Student: The target is cytochrome c from Shewanella: MAEGEQVYATTCAACHQATGAGIPGAFPSLIGSPVITGPVSGHIEMVMHGKPGTAMQAFSSQLSPRQMAAVITYERNAWGNNSGDAVQAADVANHGQ

The starting design is a 63-residue minibinder: SDDETFLRNLRFHADGIERLLRRHPGNASGDEARALRRFVREFRRAARAGTAEAVRRVRRLGQ

Co-folded model of the target and the binder:
Amino acid sequence: MAEGEQVYATTCAACHQATGAGIPGAFPSLIGSPVITGPVSGHIEMVMHGKPGTAMQAFSSQLSPRQMAAVITYERNAWGNNSGDAVQAADVANHGQ
Amino acid sequence: SDDETFLRNLRFHADGIERLLRRHPGNASGDEARALRRFVREFRRAARAGTAEAVRRVRRLGQ
Repeated sequence: MAEGEQVYATTCAACHQATGAGIPGAFPSLIGSPVITGPVSGHIEMVMHGKPGTAMQAFSSQLSPRQMAAVITYERNAWGNNSGDAVQAADVANHGQ
Repeated sequence: SDDETFLRNLRFHADGIERLLRRHPGNASGDEARALRRFVREFRRAARAGTAEAVRRVRRLGQ
């Protein structure tokens, strides 16, 4: 959680905000988001490769597998999302294989 | 530092948003496109300034 919160603060929060609420009209909320509350693999895909045609960029070159796992775990359990998931660096490293 | 990492990521975000607006001009409404361009300007301004005050300013943009 601490590493994930730090990665979130430095990498994601400029757009999605510290509250996870995003900015209406510009950046979507992560609170109760289908990506965040849905399958872990879909969440990994979003962070790793972004969403084409949107402002969400691919972070696979900016973040290590460990950092991606940490921030994904943080997002899934922050702001009342409370999935209980703990995503491992291996889950990220093995994604798409 | 955390501030330095934040500022480097602002450049990354600004580049991505500009790419969206250039490559997919219809994906954002007129109001959305204006908001995104504002954030690009503020992100790039903060990255150029490189100060803790600039970081705090950007963190408050959505408030």

Where do they meet?

Tutor: Binder helix 1 runs from the target's helical Gln6, Thr10 and Ala14 to its loop spanning Gly53 to Gln62. Helix 2 covers a nonpolar patch at target Ile23, Ala26 and Phe27. These structures and all effects on binding are computed estimates, not measurements.

Student: Does Asp2Leu improve or worsen binding?

Tutor: Neither; it is predicted to be neutral. In helix 1, leucine loses aspartate's hydrogen bond to target Gln6 but still rests against Gln6 and Thr10, so that bond seems dispensable. Asp2 stays.

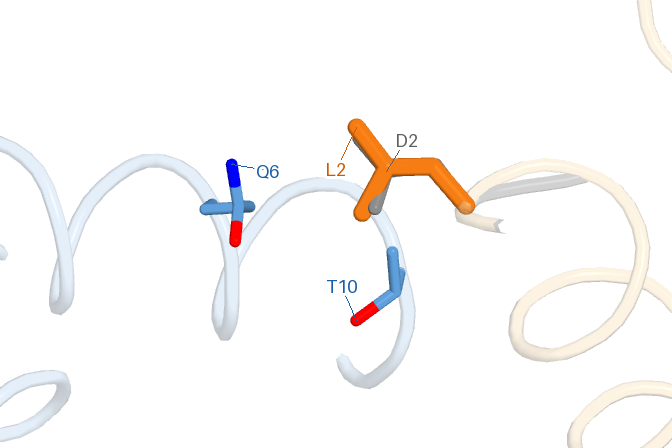
Asp2Leu beside target Gln6 and Thr10, with the old side chain gray, the new orange and target residues blue. Only one of the repeated predictions is pictured each time, with dashes for its possible hydrogen bonds; the discussion ignores those that don't recur across predictions.

Student: Do Asn9Ala and His13Gln compromise recognition?

Tutor: Yes, predicted recognition suffers. The original helix 1 residues hydrogen-bond to the backbone of target Thr10 and Thr11, respectively. Alanine's side chain cannot do that, but the variant has no reliable placement, so the cause is uncertain.

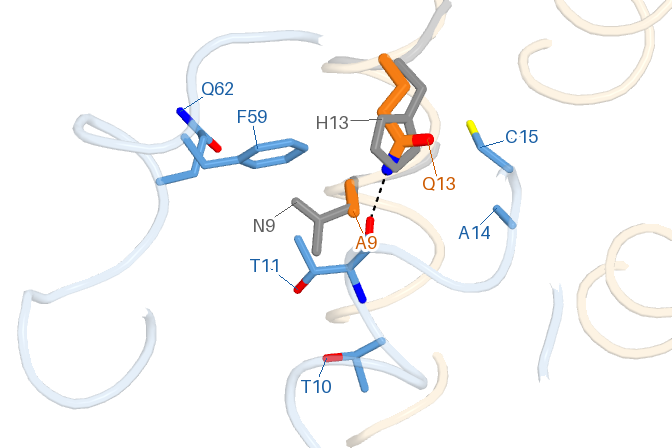
Asn9Ala and His13Gln near target Thr10, Thr11, Cys15 and Phe59.

Student: Does Leu20Phe weaken binding?

Tutor: No, it strengthens predicted binding and becomes the current lead. Both side chains reach from helix 1 to target Gly53, Thr54 and Ala55, but the broad ring probably covers this loop better. Binder Phe12 also gains a backbone hydrogen bond with target Gln57.

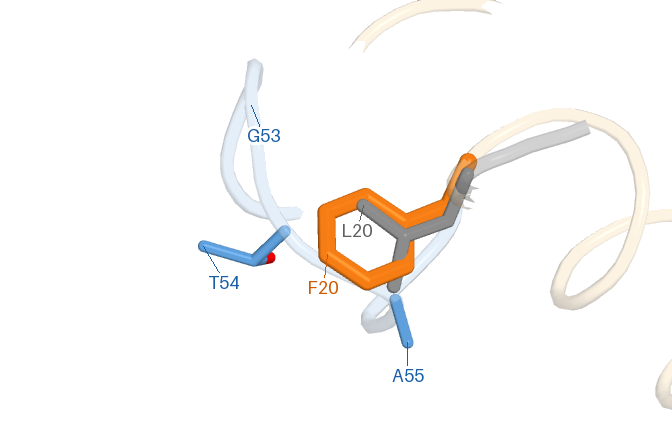
Leu20Phe beside target Gly53, Thr54 and Ala55.

Student: With Asn27Arg and Leu36Met, would binding get stronger?

Tutor: No, it is expected to weaken. Arginine in the binder's loop preserves the hydrogen bond to target Gly53's backbone. In helix 2, methionine keeps target Ala26 but loses Phe27, a possible cause.

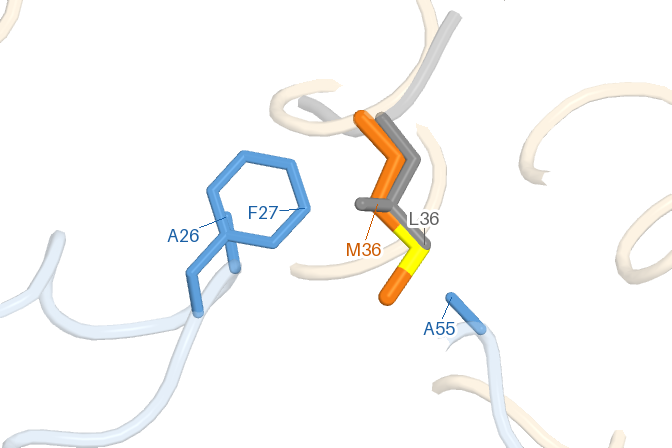
Leu36Met near target Ala26, Phe27 and Ala55.

Student: Would Phe12Gln give a firmer hold?

Tutor: No, the modelled hold loosens. The helix 1 ring lies against target Gln57, Phe59 and Gln62, whereas glutamine keeps only Gln62, suggesting that aromatic coverage matters. Target Gln57 also loses its hydrogen bond with binder Arg19, though it gains one with binder His13.

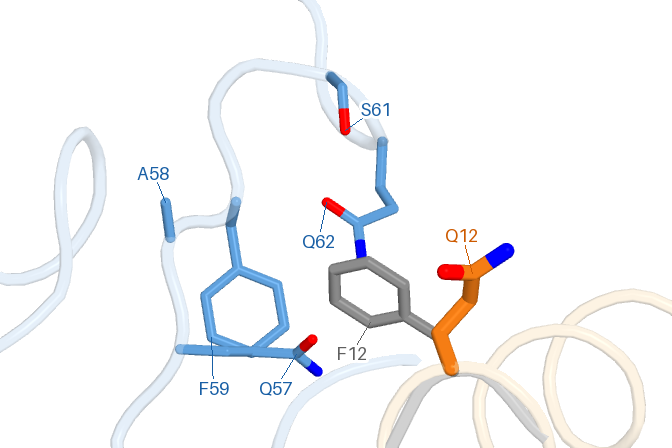
Phe12Gln beside target Gln57, Phe59 and Gln62.

Student: Do Phe6Met and Phe39Leu help or hurt?

Tutor: They hurt predicted binding badly. Binder Phe6 in helix 1 covers target Thr10 and Ala14, while Phe39 in helix 2 meets target Ile23, Ala26 and Phe27. Removing both rings may cost packing, but the new arrangement is uncertain.

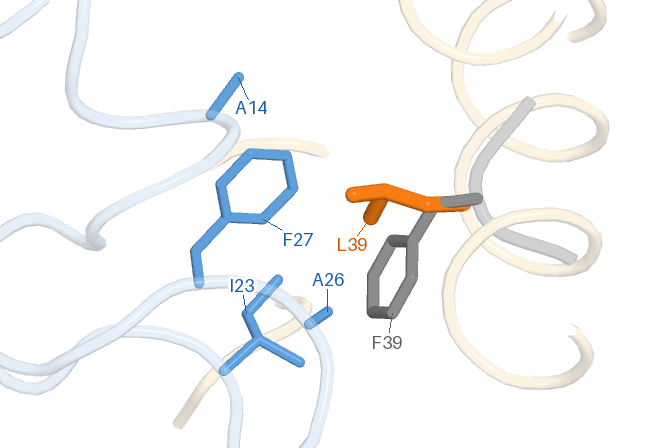
Phe39Leu near target Ile23, Ala26 and Phe27.

Student: Do His24Ser and Glu32Gln impair recognition?

Tutor: Yes, in the prediction. The short serine in the binder's loop loses histidine's contact with target Gly53, and glutamine in helix 2 only grazes target Gly25, where glutamate sits snugly. Either could contribute.

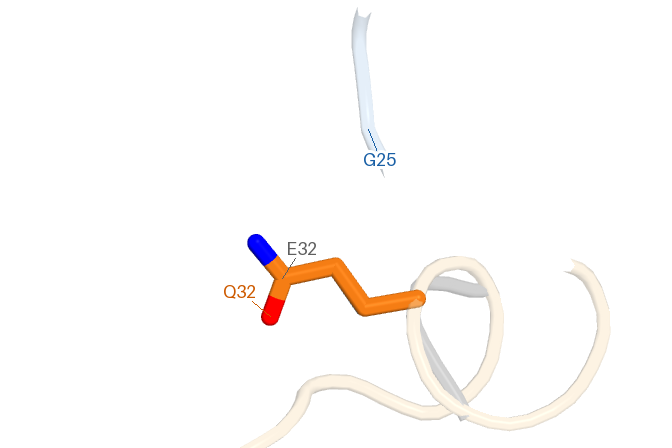
Glu32Gln beside target Gly25.

Student: Do His13Glu and Phe20Leu weaken binding?

Tutor: Yes, predicted binding falls sharply. The pair removes the ring over target Gly53 to Ala55 and puts a negative charge where histidine meets target Cys15 and Phe59. Burying charge is usually costly, though no dependable structure supports that explanation here.

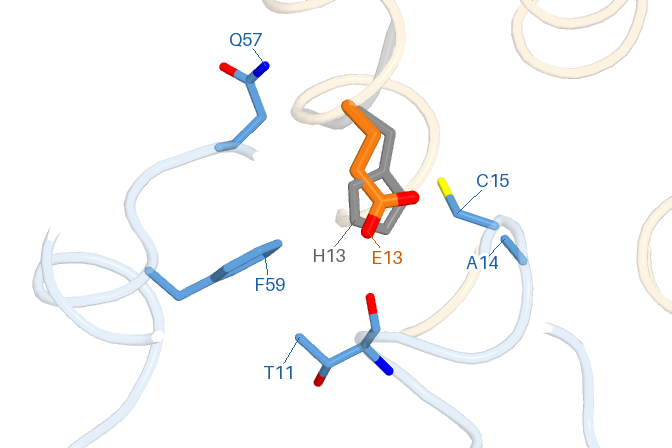
His13Glu near target Thr11, Cys15 and Phe59.

Student: If the binder carried Ala35Gly and Leu36Val, would it bind more strongly?

Tutor: No, it is expected to bind far more weakly. In helix 2, Ala35 brushes target Gly25 and Ala26, and Leu36 covers target Ala26 and Phe27. The new contacts are unresolved, but both replacements are smaller and less suited to a helix.

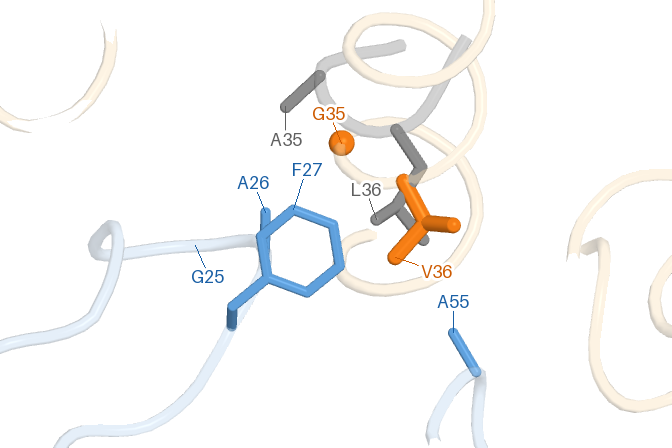
Ala35Gly and Leu36Val beside target Gly25, Ala26 and Phe27.

Student: Would His24Tyr make it hold on more firmly?

Tutor: No, the computed hold is about the same. Either ring leans on target Gly53, apparently doing the same job. The current lead still carries only Leu20Phe.

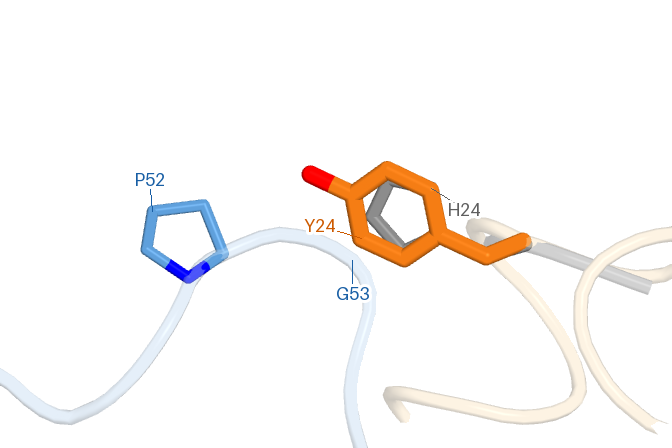
His24Tyr beside target Pro52 and Gly53.

Student: Is binding better or worse with Asn9Gln and Leu10Arg?

Tutor: Far worse, by prediction. Binder Asn9 hydrogen-bonds to target Thr10 and Thr11, while its neighbor Leu10 skims target Ala14. A longer amide might misalign those bonds, or arginine might disturb nonpolar packing; the modelled complex is too uncertain to say.

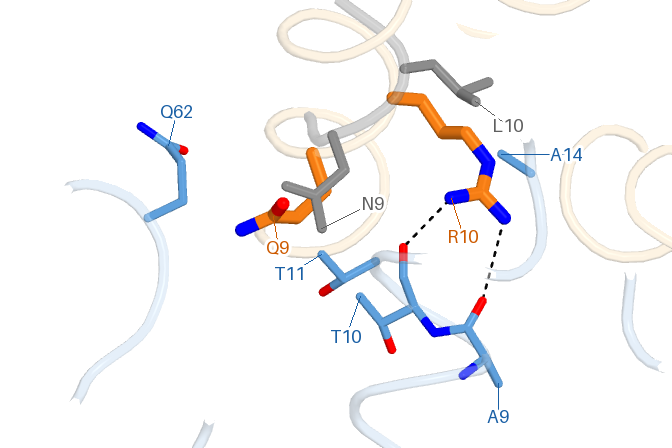
Asn9Gln and Leu10Arg near target Thr10, Thr11 and Ala14.

Student: Do His13Asn and Phe39Ile compromise recognition?

Tutor: No, predicted recognition improves, and both join the current lead. Asparagine keeps the bond to target Thr11's backbone and trades packing on Cys15 and Phe59 for a hydrogen bond to Gln57. Isoleucine retains target Ile23 and Phe27 but loses Ala26. In binder helix 3, Val58 gains contacts with target Ala14 and Gln17, while Arg59 loses its bond to target Ala9. The smaller side chains may let the binder settle differently, but neither earns credit alone.

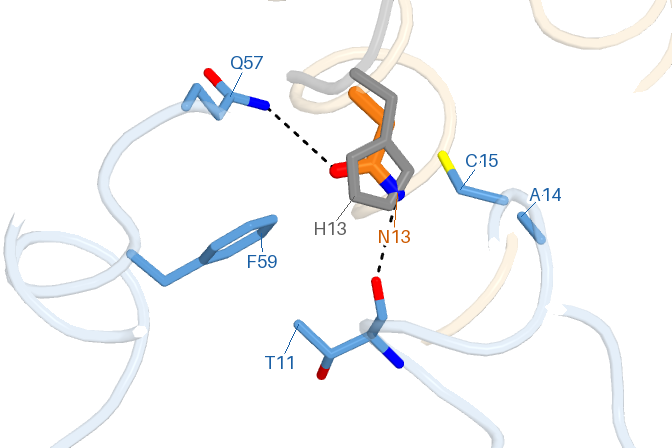
His13Asn near target Thr11, Cys15, Gln57 and Phe59.

Student: Do Asp2Thr and Leu61Phe weaken binding?

Tutor: Yes, the predicted loss is large. Binder Asp2 bonds to target Gln6, while Leu61 in helix 3 touches target Ile23 and makes a backbone hydrogen bond with Gln17. A ring might crowd that spot, though the variant cannot be placed reliably.

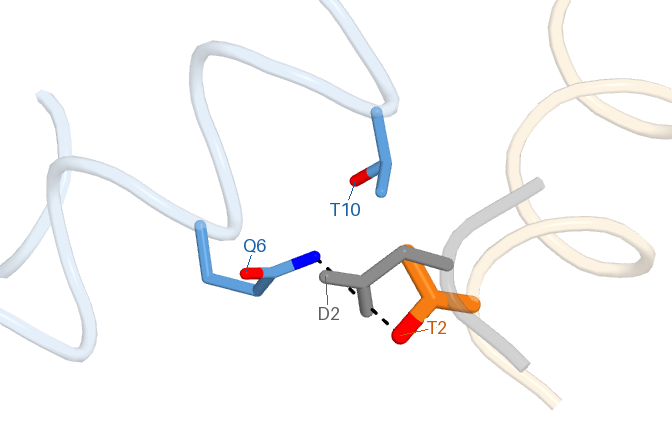
Asp2Thr beside target Gln6 and Thr10.

Student: With Phe6Ile and Val58Trp, would binding strengthen?

Tutor: No, it is expected to weaken greatly. Both original residues lie against target Ala14, so shrinking one and enlarging the other may spoil a shared fit. No trustworthy arrangement emerges to confirm this.

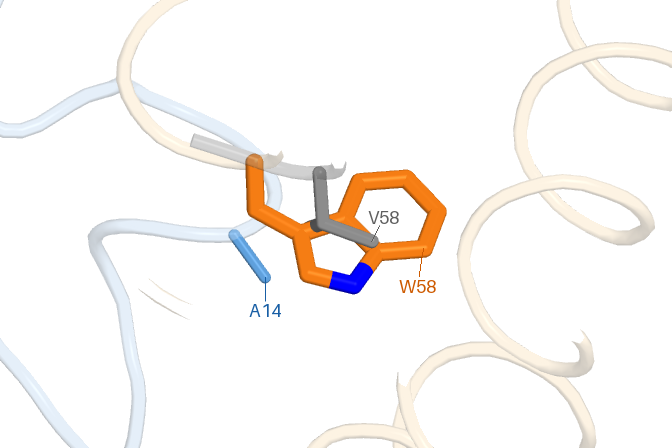
Val58Trp beside target Ala14.

Student: Would Asp2Gly and Phe12Met tighten the grip?

Tutor: No, the computed grip is much looser. Glycine has no side chain to offer target Gln6 and Thr10, and methionine lacks the ring that meets target Phe59. With the binder's position unresolved, either could be responsible.

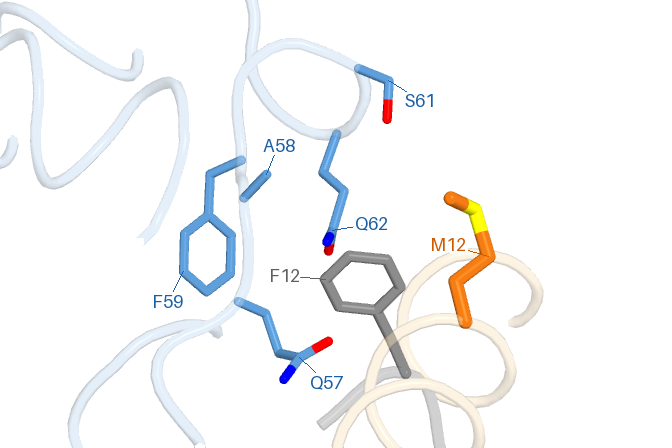
Phe12Met near target Gln57, Phe59 and Gln62.

Student: Does Phe6Leu improve or worsen binding?

Tutor: It greatly worsens predicted binding. Leucine keeps target Thr10 but loses Ala14, and binder Leu61 loses its backbone bond with target Gln17. The ring's shape may help seat the binder, although these small shifts hardly explain so large a drop.

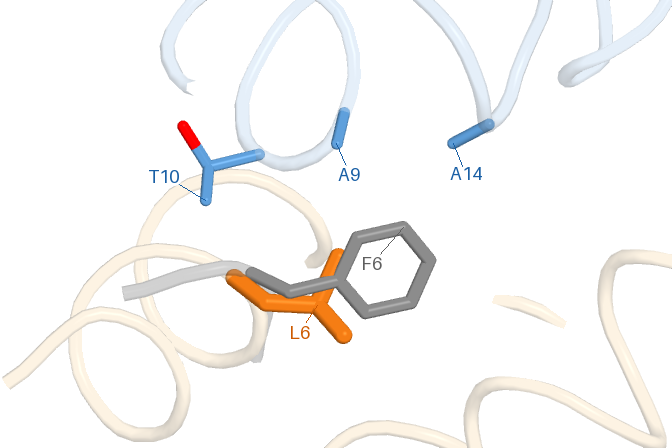
Phe6Leu beside target Ala9, Thr10 and Ala14.

Student: Do Arg19Gln and Ile39Met impair recognition?

Tutor: Yes, severely, according to the prediction. Binder Arg19 reaches from helix 1 to bond with target Gln57, and Ile39 nestles against target Ile23 and Phe27. Glutamine may fall short, or flexible methionine fit poorly, but the new contacts are unknown.

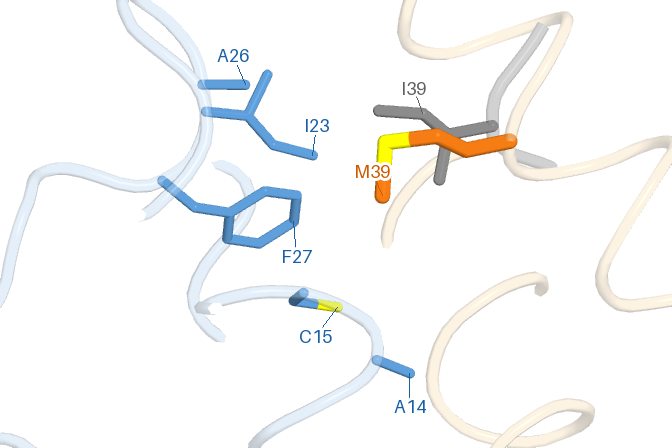
Ile39Met near target Ile23, Ala26 and Phe27.

Student: Do His24Tyr and Ala35Leu weaken binding?

Tutor: No, predicted binding strengthens, and both enter the current lead. Tyrosine maintains contact with target Gly53, while leucine settles onto target Gly25 and Ala26, which alanine scarcely reaches. Binder Leu61 loses its bond with target Gln17. Since His24Tyr alone looks neutral in an earlier lead, leucine's added nonpolar contact is the likelier cause.

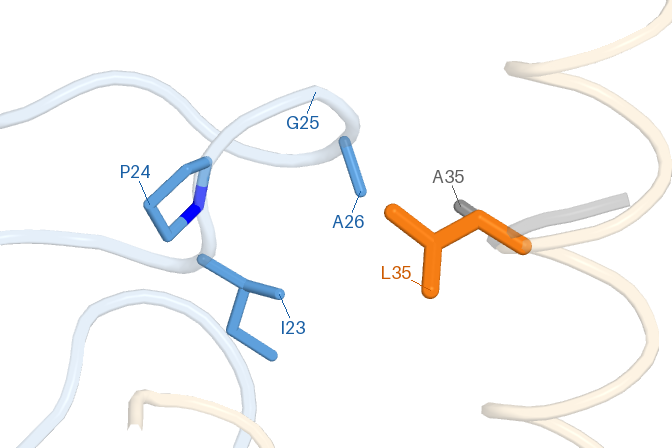
Ala35Leu beside target Ile23, Pro24, Gly25 and Ala26.

Student: If the binder carried Leu35Ala and Arg59Tyr, would binding get stronger?

Tutor: No, it is predicted to weaken sharply. In helix 3, arginine only brushes target Gln17, whereas tyrosine bonds to target Ala9's backbone and touches Ala13. Alanine, however, largely gives up target Gly25 and Ala26. That fits a useful role for binder Leu35, though this step does not isolate it.

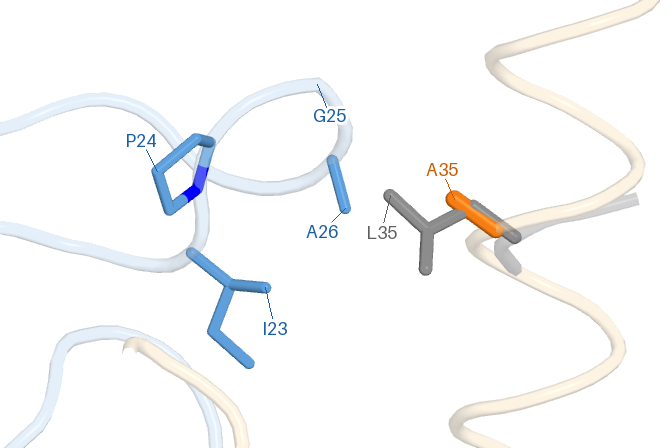
Leu35Ala beside target Ile23, Pro24, Gly25 and Ala26.

Student: Which design comes out best?

Tutor: The one carrying His13Asn, Leu20Phe, His24Tyr, Ala35Leu and Phe39Ile, with a confidently modelled interface and far better predicted binding than the start: SDDETFLRNLRFNADGIERFLRRYPGNASGDEARLLRRIVREFRRAARAGTAEAVRRVRRLGQ

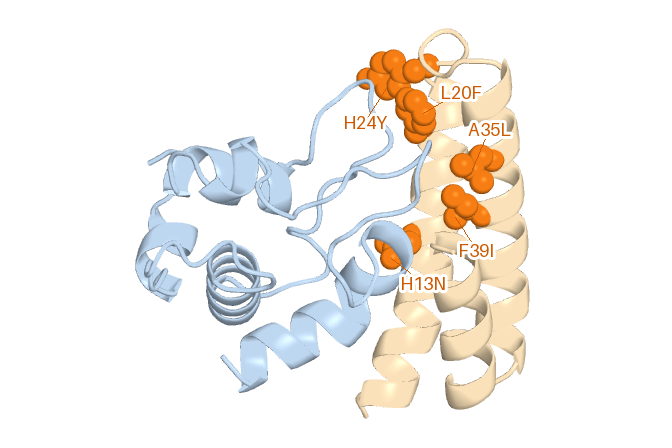
The final complex, with the target pale blue, the binder pale orange and changed side chains as orange spheres.

Student: So what does this target want from a binder?

Tutor: The predictions favor aromatic rings along helix 1: Phe6 on target Thr10, Phe12 on target Gln57 and Phe59, and Phe20 on target Gly53 to Ala55. Single changes support each of these, and suggest that binder position 24 accepts histidine or tyrosine, and position 2 aspartate or leucine.

More tentatively, paired changes favor short hydrogen-bonding amides at binder positions 9 and 13, facing target Thr10 and Thr11, and arginine at 19, facing target Gln57. They also favor the binder's branched, nonpolar Leu35, Leu36 and Ile39 over the target loop from Ile23 to Phe27.

The predictions argue against removing those phenylalanine rings and, less certainly, against shrinking binder positions 24, 35 or 36, placing a negative charge at 13, or adding bulky rings at 58 or 61.